# Reading an antibody interface on a Cro/CI family regulator

The target is a Cro/CI family transcriptional regulator from Pseudomonadota, possibly a single domain of it: MSNVNQVIDKAVSIVGSKSALANKLNITKQAVHNWYLASKVPAERCLEIEELTNGAVTCEQLRPDLNWSILRSTSDA

The starting binder is an antibody Fv: VH: QVQLVESGPGRVKPSQTLSLTCTVSGDSISNILYRWNWIRQPAGKELEWIGRISSSDVTKYNPSLKSRVTISVDRSKNEFSLTLNSVTAADTAVYFCGRSDKDTSRLYWGQGTLVTVSS VL: AIQMTQSPSTLSASVGDRVTITCRASQDVGDDLAWYQQKPGKAPKLLIYDITNLESGVPTRFSGSGSGTEFTLTISSLQPDDFASYYCQQSYEGSTFGRGTKVEIK

Predicted starting complex, target first:
Amino acid sequence: MSNVNQVIDKAVSIVGSKSALANKLNITKQAVHNWYLASKVPAERCLEIEELTNGAVTCEQLRPDLNWSILRSTSDA
Amino acid sequence: QVQLVESGPGRVKPSQTLSLTCTVSGDSISNILYRWNWIRQPAGKELEWIGRISSSDVTKYNPSLKSRVTISVDRSKNEFSLTLNSVTAADTAVYFCGRSDKDTSRLYWGQGTLVTVSS
Amino acid sequence: AIQMTQSPSTLSASVGDRVTITCRASQDVGDDLAWYQQKPGKAPKLLIYDITNLESGVPTRFSGSGSGTEFTLTISSLQPDDFASYYCQQSYEGSTFGRGTKVEIK
């Protein structure tokens, strides 16, 4: 369907299952399923998913409509 | 009405590579709804999951086999394959391919093919 | 890896008996739990998925229950066709099968 659904599925596949991802994020399996239905991941979840997948799935891939560049600078140094 | 058919040689010599192909009909191997699995069962013994590949090419393998196993897809032929290196007599088993669901715990099985490892 | 401990390994039963088979997971597997029936020389056949859901075409005498780490397959009134081996499977992370339960005629 959408490129975002393929990105969500990549994250789910890396973590193990929708249940496993939901557990690690402390949300319901239905919430993860709803991301597929909407083809959209909430912005606040993107960082957690990037961390859980060790960068294999990035915020830019999950929400290409948002500007993530401030997260990629070394400004926190 | 998905059909999964295993094919490959019925006999492989020790130390060689076992290669099997699962031909999928009735569904697309690229369908995001599904994962594509290999499972084996030695005669009279336990079912052993070998691994799976998703439509995103993400693989997961049984840790006991991970060093020797590769699962891959050929989307143009609607097939997925198993490669198991350095086989021994302990790898003699019936090998099944299977389709699992993203959304449920369903696993749909092929009929299986016997692979014998012998000289 | 998630271990699935299935019991009993063998049980003897008569037609009409209520049969109960148990699987215990080494960690919470959510609802990613299925049950299979296997007859000699055949591929396993799906009975129950997502703990409690009966696969289409499976007789209603089969039921599943449990949650988290403990799961049960029940056959309410054993029929001749039900003498077979039964396996549980988790698909929460990777996949693991129970070692099986052989249901034999008494």
């Amino acid at each position: 369907m959408s490129n975002v659904n393929q990105v969500i599925d990549k994250a789910v596949s890396i973590v193990g299952s929708k249940s496993a991802l939901a557990n690690k994020l402390n949300i319901t399996k239905q919430a993860v399923h709803n991301w597929y239905l909407a083809s959209k991941v909430p912005a606040e979840r993107c960082l957690e998913i990037e961390e859980l997948t060790n960068g294999a799935v990035t915020c830019e891939q999950l929400r290409p409509d948002l500007n993530w560049s401030i997260l990629r600078s070394t400004s926190d140094a | 009405q998905v059909q999964l058919v295993e094919s490959g040689p019925g006999r492989v010599k020790p130390s060689q590579t076992l290669s099997l192909t699962c031909t999928v009909s009735g569904d697309s191997i690229s369908n995001i709804l599904y994962r594509w699995n290999w499972i084996r069962q030695p005669a009279g013994k336990e079912l052993e999951w070998i691994g799976r590949i998703s439509s995103s090419d993400v693989t997961k393998y049984n840790p006991s086999l991970k060093s020797r196993v590769t699962i891959s897809v050929d989307r143009s032929k609607n097939e997925f394959s198993l490669t198991l290196n350095s086989v021994t007599a302990a790898d003699t088993a019936v090998y099944f391919c299977g389709r699992s669901d993203k959304d449920t715990s369903r696993l749909y099985w092929g009929q299986g093919t016997l692979v014998t490892v012998s000289s | 890896a998630i271990q699935m401990t299935q019991s009993p390994s063998t049980l003897s039963a008569s037609v009409g008996d209520r049969v109960t088979i148990t699987c215990r997971a080494s960690q919470d597997v959510g609802d990613d739990l299925a049950w299979y029936q296997q007859k000699p020389g055949k591929a396993p056949k799906l009975l129950i998925y997502d703990i409690t859901n009966l696969e289409s075409g499976v007789p209603t005498r089969f039921s599943g229950s449990g949650s988290g780490t403990e799961f049960t397959l029940t056959i309410s009134s054993l029929q001749p066709d039900d003498f077979a081996s039964y396996y549980c499977q988790q698909s929460y992370e990777g996949s693991t099968f129970g070692r099986g339960t052989k249901v034999e005629i008494k």

Residues are numbered sequentially along each chain. The site on the target runs along a helix carrying N5, D9, K10, S13 and I14, through a loop at G16 and S17, and on to helical residues including K18, S19, A20, K29 and Y36.

Every structure and effect described here comes from a computer model of the interface, not from measurement. Each mutant is built from and compared with the reference, the best design so far.

## 1. Light-chain S95T

Light-chain S95, in CDR-L3, makes no steady contact with the target. What does threonine's extra methyl group do here?

Prediction: The mutant is predicted to bind more tightly and becomes the reference. T95 has no steady target contact either, so the contacts leave the gain unexplained.

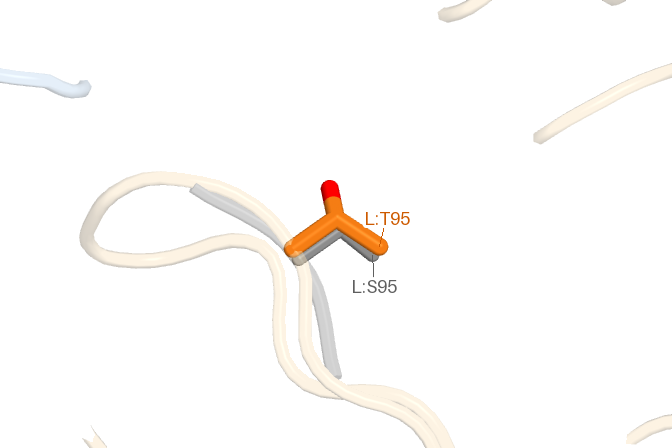
Light-chain S95T, with the old side chain gray and the new one orange; target residues, blue in close-ups, are too distant to appear. Throughout, dashed lines are the polar contacts of just the one model drawn; only those that persist from model to model count as bonds in the text.

## 2. Heavy-chain K102F

Heavy-chain K102, in CDR-H3, rests against target Y36 and K18, close to the latter's positive charge. How does an uncharged aromatic ring compare?

Prediction: It is expected to bind more weakly. F102 keeps both partners without the repulsion. Elsewhere, heavy-chain S54 and S56 gain hydrogen bonds to target D9, but heavy-chain I32 loses target N5, Q6 and D9. That rearrangement may outweigh the local relief.

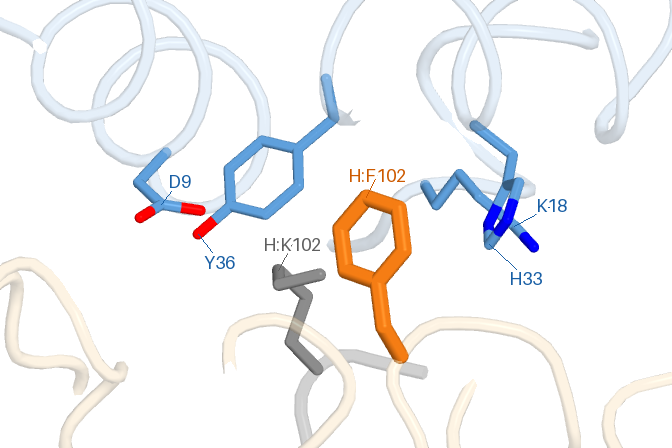
Heavy-chain K102F with target D9, K18, H33 and Y36.

## 3. Heavy-chain S56R

Heavy-chain S56, in CDR-H2, lies against target K10. What happens when it becomes arginine?

Prediction: The model has this mutant binding much more weakly and cannot place it reliably. A long, positive side chain beside a lysine plausibly brings both crowding and repulsion.

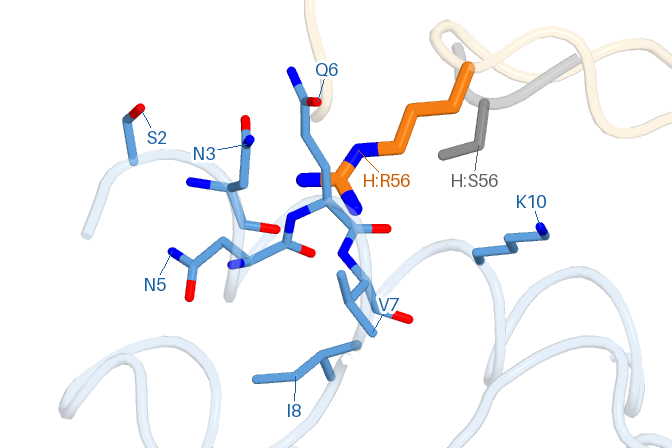
Heavy-chain S56R, laid onto the reference's pose, with target residues including N5, Q6 and K10.

## 4. Heavy-chain K60A

Heavy-chain K60, in CDR-H2, hydrogen-bonds to the backbone of target I14. What follows from trimming it to alanine?

Prediction: Predicted binding is about the same, and the reference stands. A60 has no steady target contact, which suggests that the lysine's hydrogen bond contributes little overall.

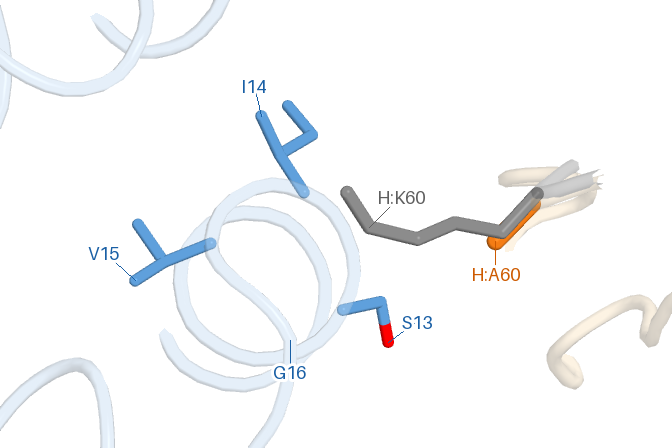
Heavy-chain K60A with target S13, I14, V15 and G16.

## 5. Heavy-chain V58S

Heavy-chain V58, in CDR-H2, nestles against target K10, S13 and I14. How does a small, polar serine fare there?

Prediction: The mutant is predicted to bind far more weakly, with no dependable pose. Valine probably supplies a nonpolar surface against target I14 that serine cannot match.

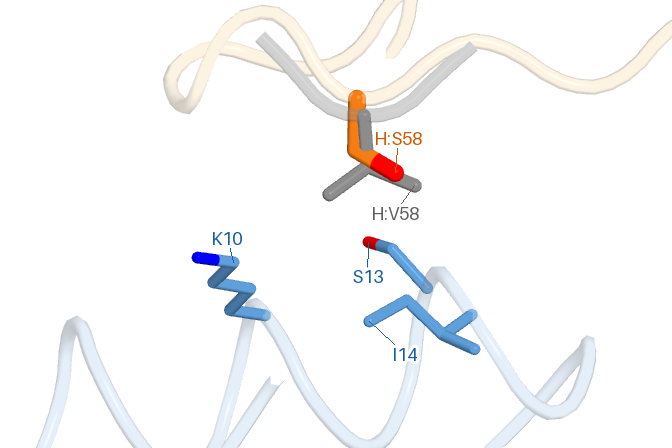
Heavy-chain V58S with target K10, S13 and I14.

## 6. Heavy-chain I32E

Heavy-chain I32, in CDR-H1, lies across target N5, Q6 and D9. What does glutamate do on this polar patch?

Prediction: The antibody is expected to bind much more weakly, and its placement becomes uncertain. The replacement removes a hydrophobic side chain and likely adds repulsion from target D9.

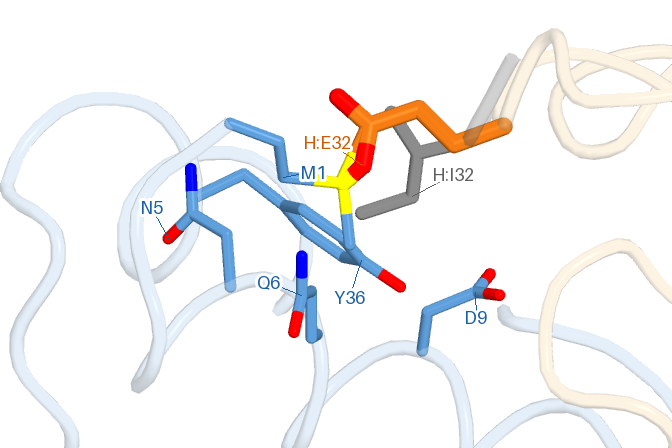
Heavy-chain I32E with target M1, N5, Q6, D9 and Y36.

## 7. Heavy-chain I32T

Threonine is uncharged and branched like isoleucine, but smaller and polar. What if it takes the place of heavy-chain I32 against target N5, Q6 and D9?

Prediction: This mutant, too, is predicted to bind far more weakly. T32 touches target M1 instead of the helix. Taken with I32E, this suggests that isoleucine's nonpolar bulk matters, beyond simply avoiding a negative charge.

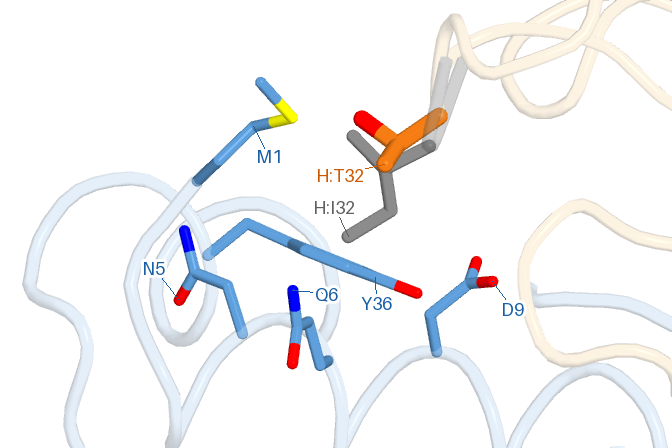
Heavy-chain I32T with target M1, N5, Q6, D9 and Y36.

## 8. Heavy-chain S56N and light-chain D32G

Heavy-chain S56 touches target K10, while light-chain D32, in CDR-L1, hydrogen-bonds to target S19 and forms a salt bridge with K29. What happens with asparagine and glycine, respectively?

Prediction: The double mutant is modelled as binding much more weakly, without a trustworthy pose. Glycine has no side chain to make aspartate's contacts, but either replacement could be responsible.

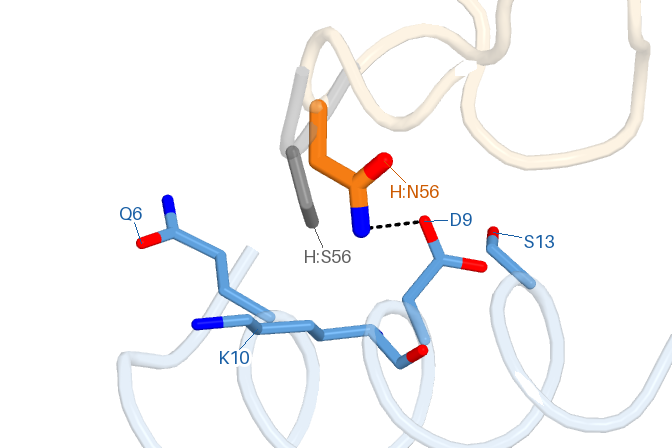
Heavy-chain S56N with target Q6, D9, K10 and S13.

## 9. Light-chain D32Q

Light-chain D32 engages target S19 and K29. How does glutamine, longer and neutral but able to hydrogen-bond, compare?

Prediction: The mutant is expected to bind far more weakly, and no reliable arrangement emerges. Losing the charge that pairs with target K29 is a likely cause, though length may also matter.

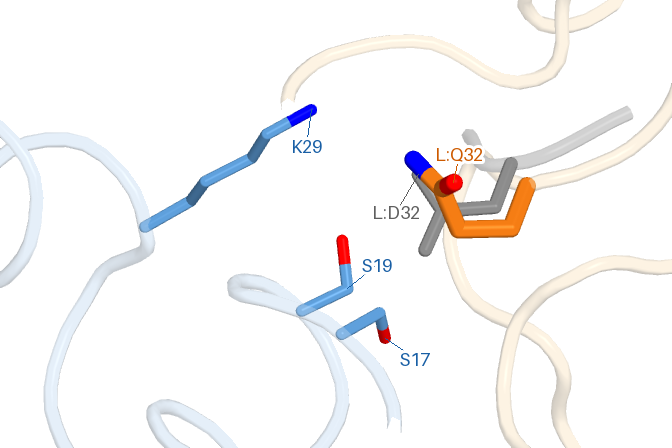
Light-chain D32Q with target S17, S19 and K29.

## 10. Heavy-chain S55E and light-chain E93M

Heavy-chain S55, in CDR-H2, only grazes target D9, and light-chain E93, in CDR-L3, brushes target V15 and G16. What comes of placing glutamate and methionine at these edges?

Prediction: Together they give a design predicted to bind much more weakly. E55 puts a negative charge near target D9, M93 makes only glancing contacts, and heavy-chain I32 loses its packing on the helix. Repulsion from D9 is a plausible cause, but neither replacement is tested alone.

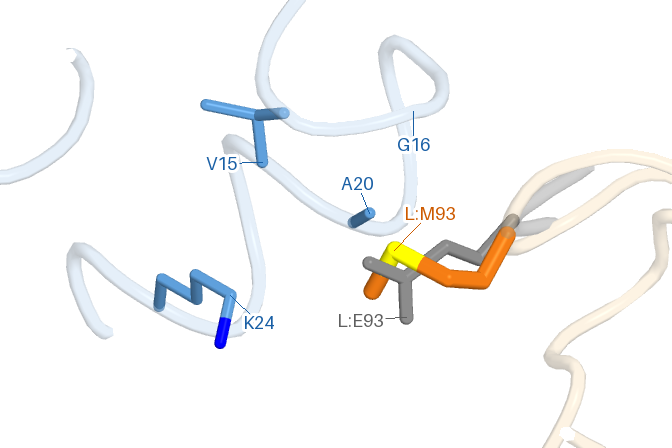
Light-chain E93M with target V15, G16, A20 and K24.

## 11. Heavy-chain K60N and light-chain L33F

Heavy-chain K60 bonds to the backbone of target I14, whereas light-chain L33, in CDR-L1, has no steady target contact. What do asparagine and phenylalanine do in their places?

Prediction: The mutant is predicted to bind more tightly, and both replacements enter the reference. N60 merely skims target S13 and I14, and F33 makes no lasting contact. The contacts do not explain the gain or show which replacement supplies it.

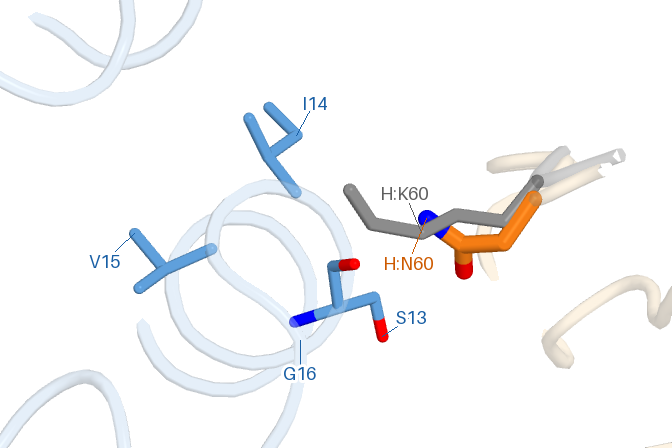
Heavy-chain K60N with target S13, I14, V15 and G16.

## 12. Heavy-chain K102I and light-chain S91E

Heavy-chain K102 leans on target Y36 near K18, and light-chain S91, in CDR-L3, lightly touches target S17. How do isoleucine and glutamate fare?

Prediction: The model has the mutant binding more weakly. I102 still meets target Y36, and E91 still just reaches S17. Removing the like-charge pairing brings no net benefit here, and the contacts point to neither replacement as the cause.

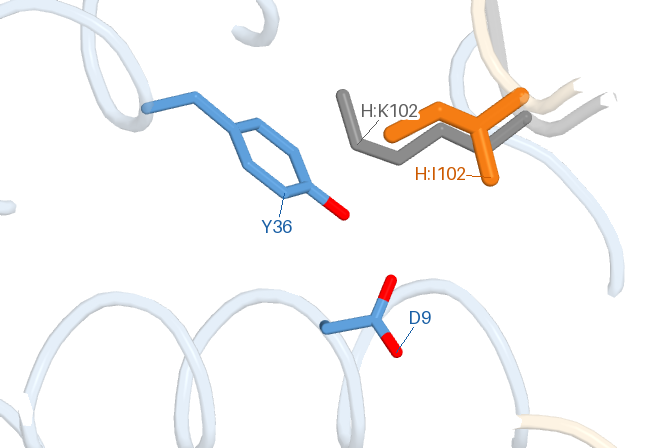
Heavy-chain K102I with target D9 and Y36.

## 13. Heavy-chain K102F

The reference has changed since mutant 2, but heavy-chain K102 still sits against target Y36 and near K18. What does phenylalanine do in this setting?

Prediction: Again it is expected to bind more weakly. F102 contacts target K18, H33 and Y36, but other contacts shift: despite some gains, heavy-chain I32, R52 and S56 lose target D9, G16 and K10, respectively. The ring seems to fit locally at the expense of the other heavy-chain loops.

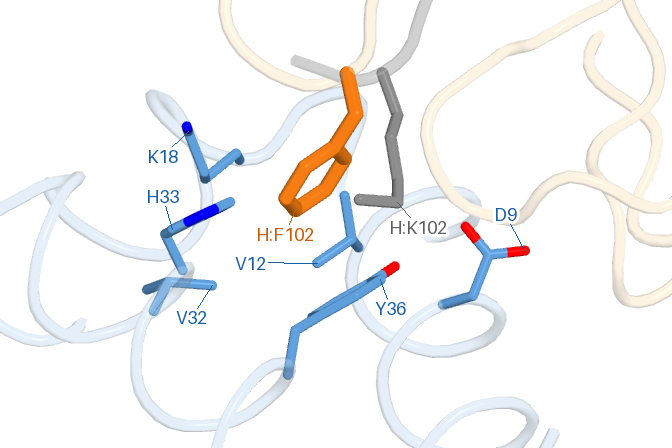
Heavy-chain K102F with target residues including D9, K18, H33 and Y36.

## 14. Heavy-chain R35K

Heavy-chain R35, in CDR-H1, forms a salt bridge with target D9 and a hydrogen bond to S13. What happens when lysine carries the positive charge instead?

Prediction: The mutant is predicted to bind far more weakly. K35 loses the salt bridge and scarcely reaches target S13, although heavy-chain S56 gains a hydrogen bond to target D9. Arginine's reach and broad guanidinium group probably let it serve both partners at once.

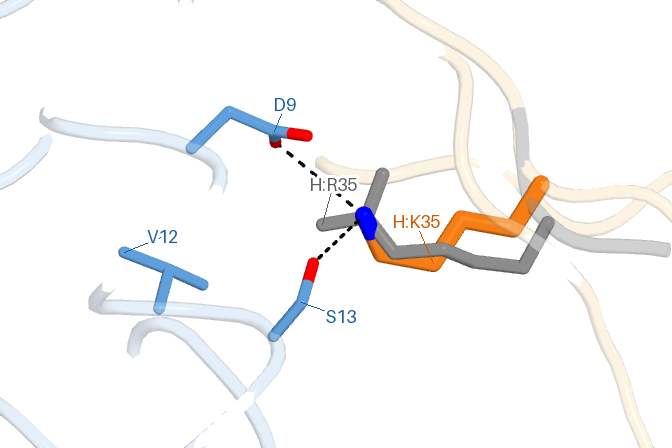
Heavy-chain R35K with target D9, V12 and S13.

## 15. Heavy-chain S56N

Heavy-chain S56 rests on target K10. What does asparagine do as the sole replacement?

Prediction: The antibody is modelled as binding much more weakly. N56 only brushes target D9, K10 and S13. Heavy-chain I32 loses target N5 and D9, while heavy-chain K102 pairs with that aspartate. Alongside S56R, this suggests that position 56 has little room for a larger side chain.

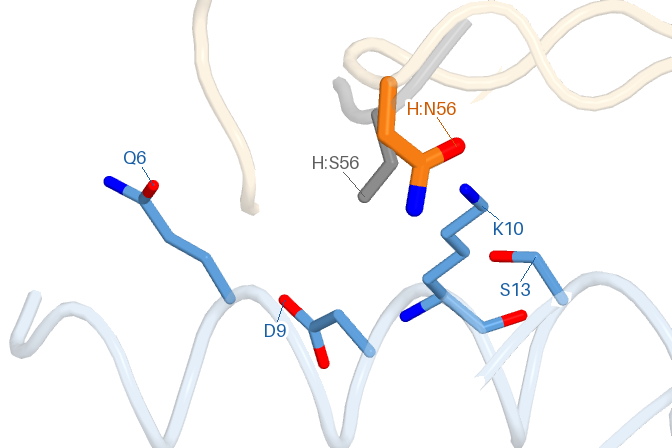
Heavy-chain S56N with target Q6, D9, K10 and S13.

## 16. Heavy-chain R35V and light-chain D32E

Heavy-chain R35 holds target D9 and S13, and light-chain D32 holds target S19 and K29. What results from valine at the first position and glutamate at the second?

Prediction: This mutant is expected to bind far more weakly. E32 keeps both partners, but V35 has no steady contact, and target D9 picks up heavy-chain S56 and K102. Given R35K, losing arginine is the likelier cause, though D32E is not tested alone.

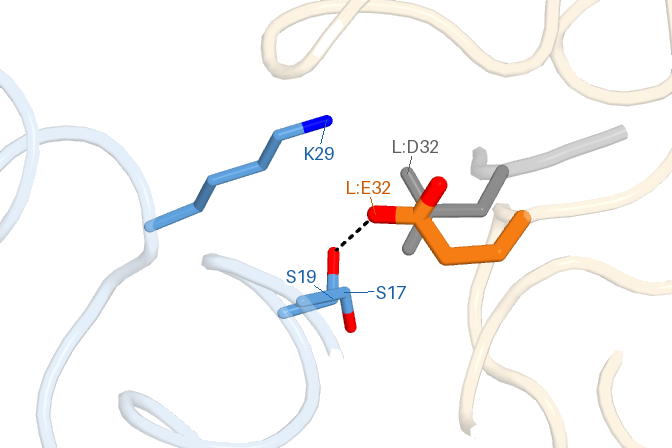
Light-chain D32E with target S17, S19 and K29.

## 17. Heavy-chain L33G

Heavy-chain L33, in CDR-H1, makes no steady contact with the target. What happens when glycine removes its side chain?

Prediction: The mutant is predicted to bind more tightly and becomes the reference. The backbone of G33 now hydrogen-bonds to target D9. Glycine's conformational freedom may let the loop turn its backbone toward the aspartate.

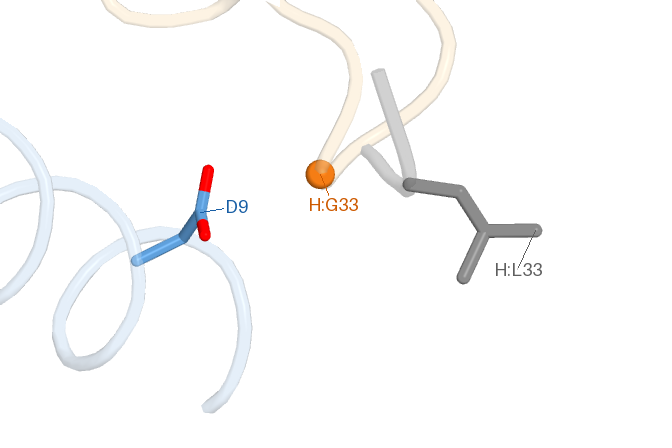
Heavy-chain L33G with target D9.

## 18. Heavy-chain I32P and S56N

Heavy-chain I32 covers target N5, Q6 and D9, and heavy-chain S56 meets target K10. How do proline and asparagine behave together?

Prediction: The model has the design binding much more weakly. P32 touches target M1 instead, N56 hydrogen-bonds to target S13, and heavy-chain G33 loses its bond to target D9. New polar contacts from heavy-chain K102 and light-chain Y92 apparently do not compensate. Proline may distort the loop, but S56N already carries a large penalty alone.

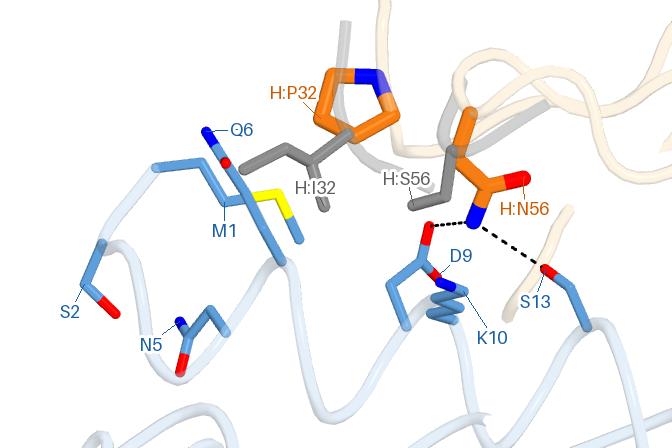
Heavy-chain I32P and S56N with target residues including M1, N5, Q6, D9, K10 and S13.

## The resulting design and its lessons

The best design overall is mutant 17: VH: QVQLVESGPGRVKPSQTLSLTCTVSGDSISNIGYRWNWIRQPAGKELEWIGRISSSDVTNYNPSLKSRVTISVDRSKNEFSLTLNSVTAADTAVYFCGRSDKDTSRLYWGQGTLVTVSS VL: AIQMTQSPSTLSASVGDRVTITCRASQDVGDDFAWYQQKPGKAPKLLIYDITNLESGVPTRFSGSGSGTEFTLTISSLQPDDFASYYCQQSYEGTTFGRGTKVEIK

It carries heavy-chain L33G and K60N with light-chain L33F and S95T. It is predicted to bind much more tightly than the starting antibody, with a confidently modelled interface.

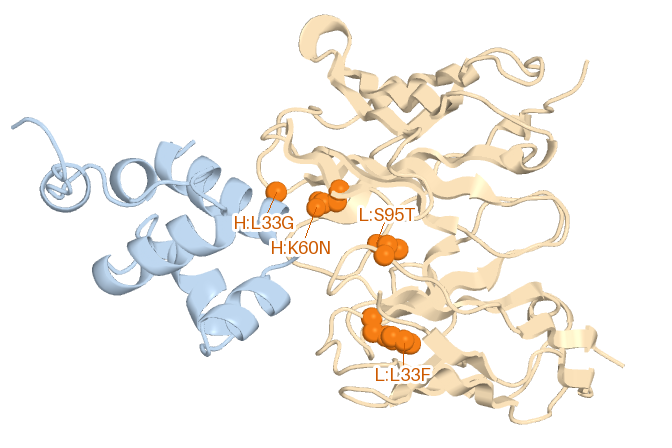
The whole final complex, with the target pale blue, the binder pale orange and side chains that differ from the start as orange spheres.

Against the target helix around D9, the predictions favor a specific heavy-chain arrangement: arginine at 35, hydrophobic isoleucine at 32 and valine at 58, a small serine at 56, and glycine at 33 offering a backbone hydrogen bond. Facing target S19 and K29, they favor an acidic residue at light-chain 32, with aspartate the supported choice. Heavy-chain R52 and D103 and light-chain D31 and Y92 also contact the target, but their importance is untested.

The predictions disfavor added negative charge near target D9, larger residues at heavy-chain 56, and polar ones at heavy-chain 32 or 58. They prefer lysine to phenylalanine at heavy-chain 102, despite nearby target K18. They favor preserving the central contacts and exploring the positions beside them, such as heavy-chain 60 and loop residues with no steady contact of their own.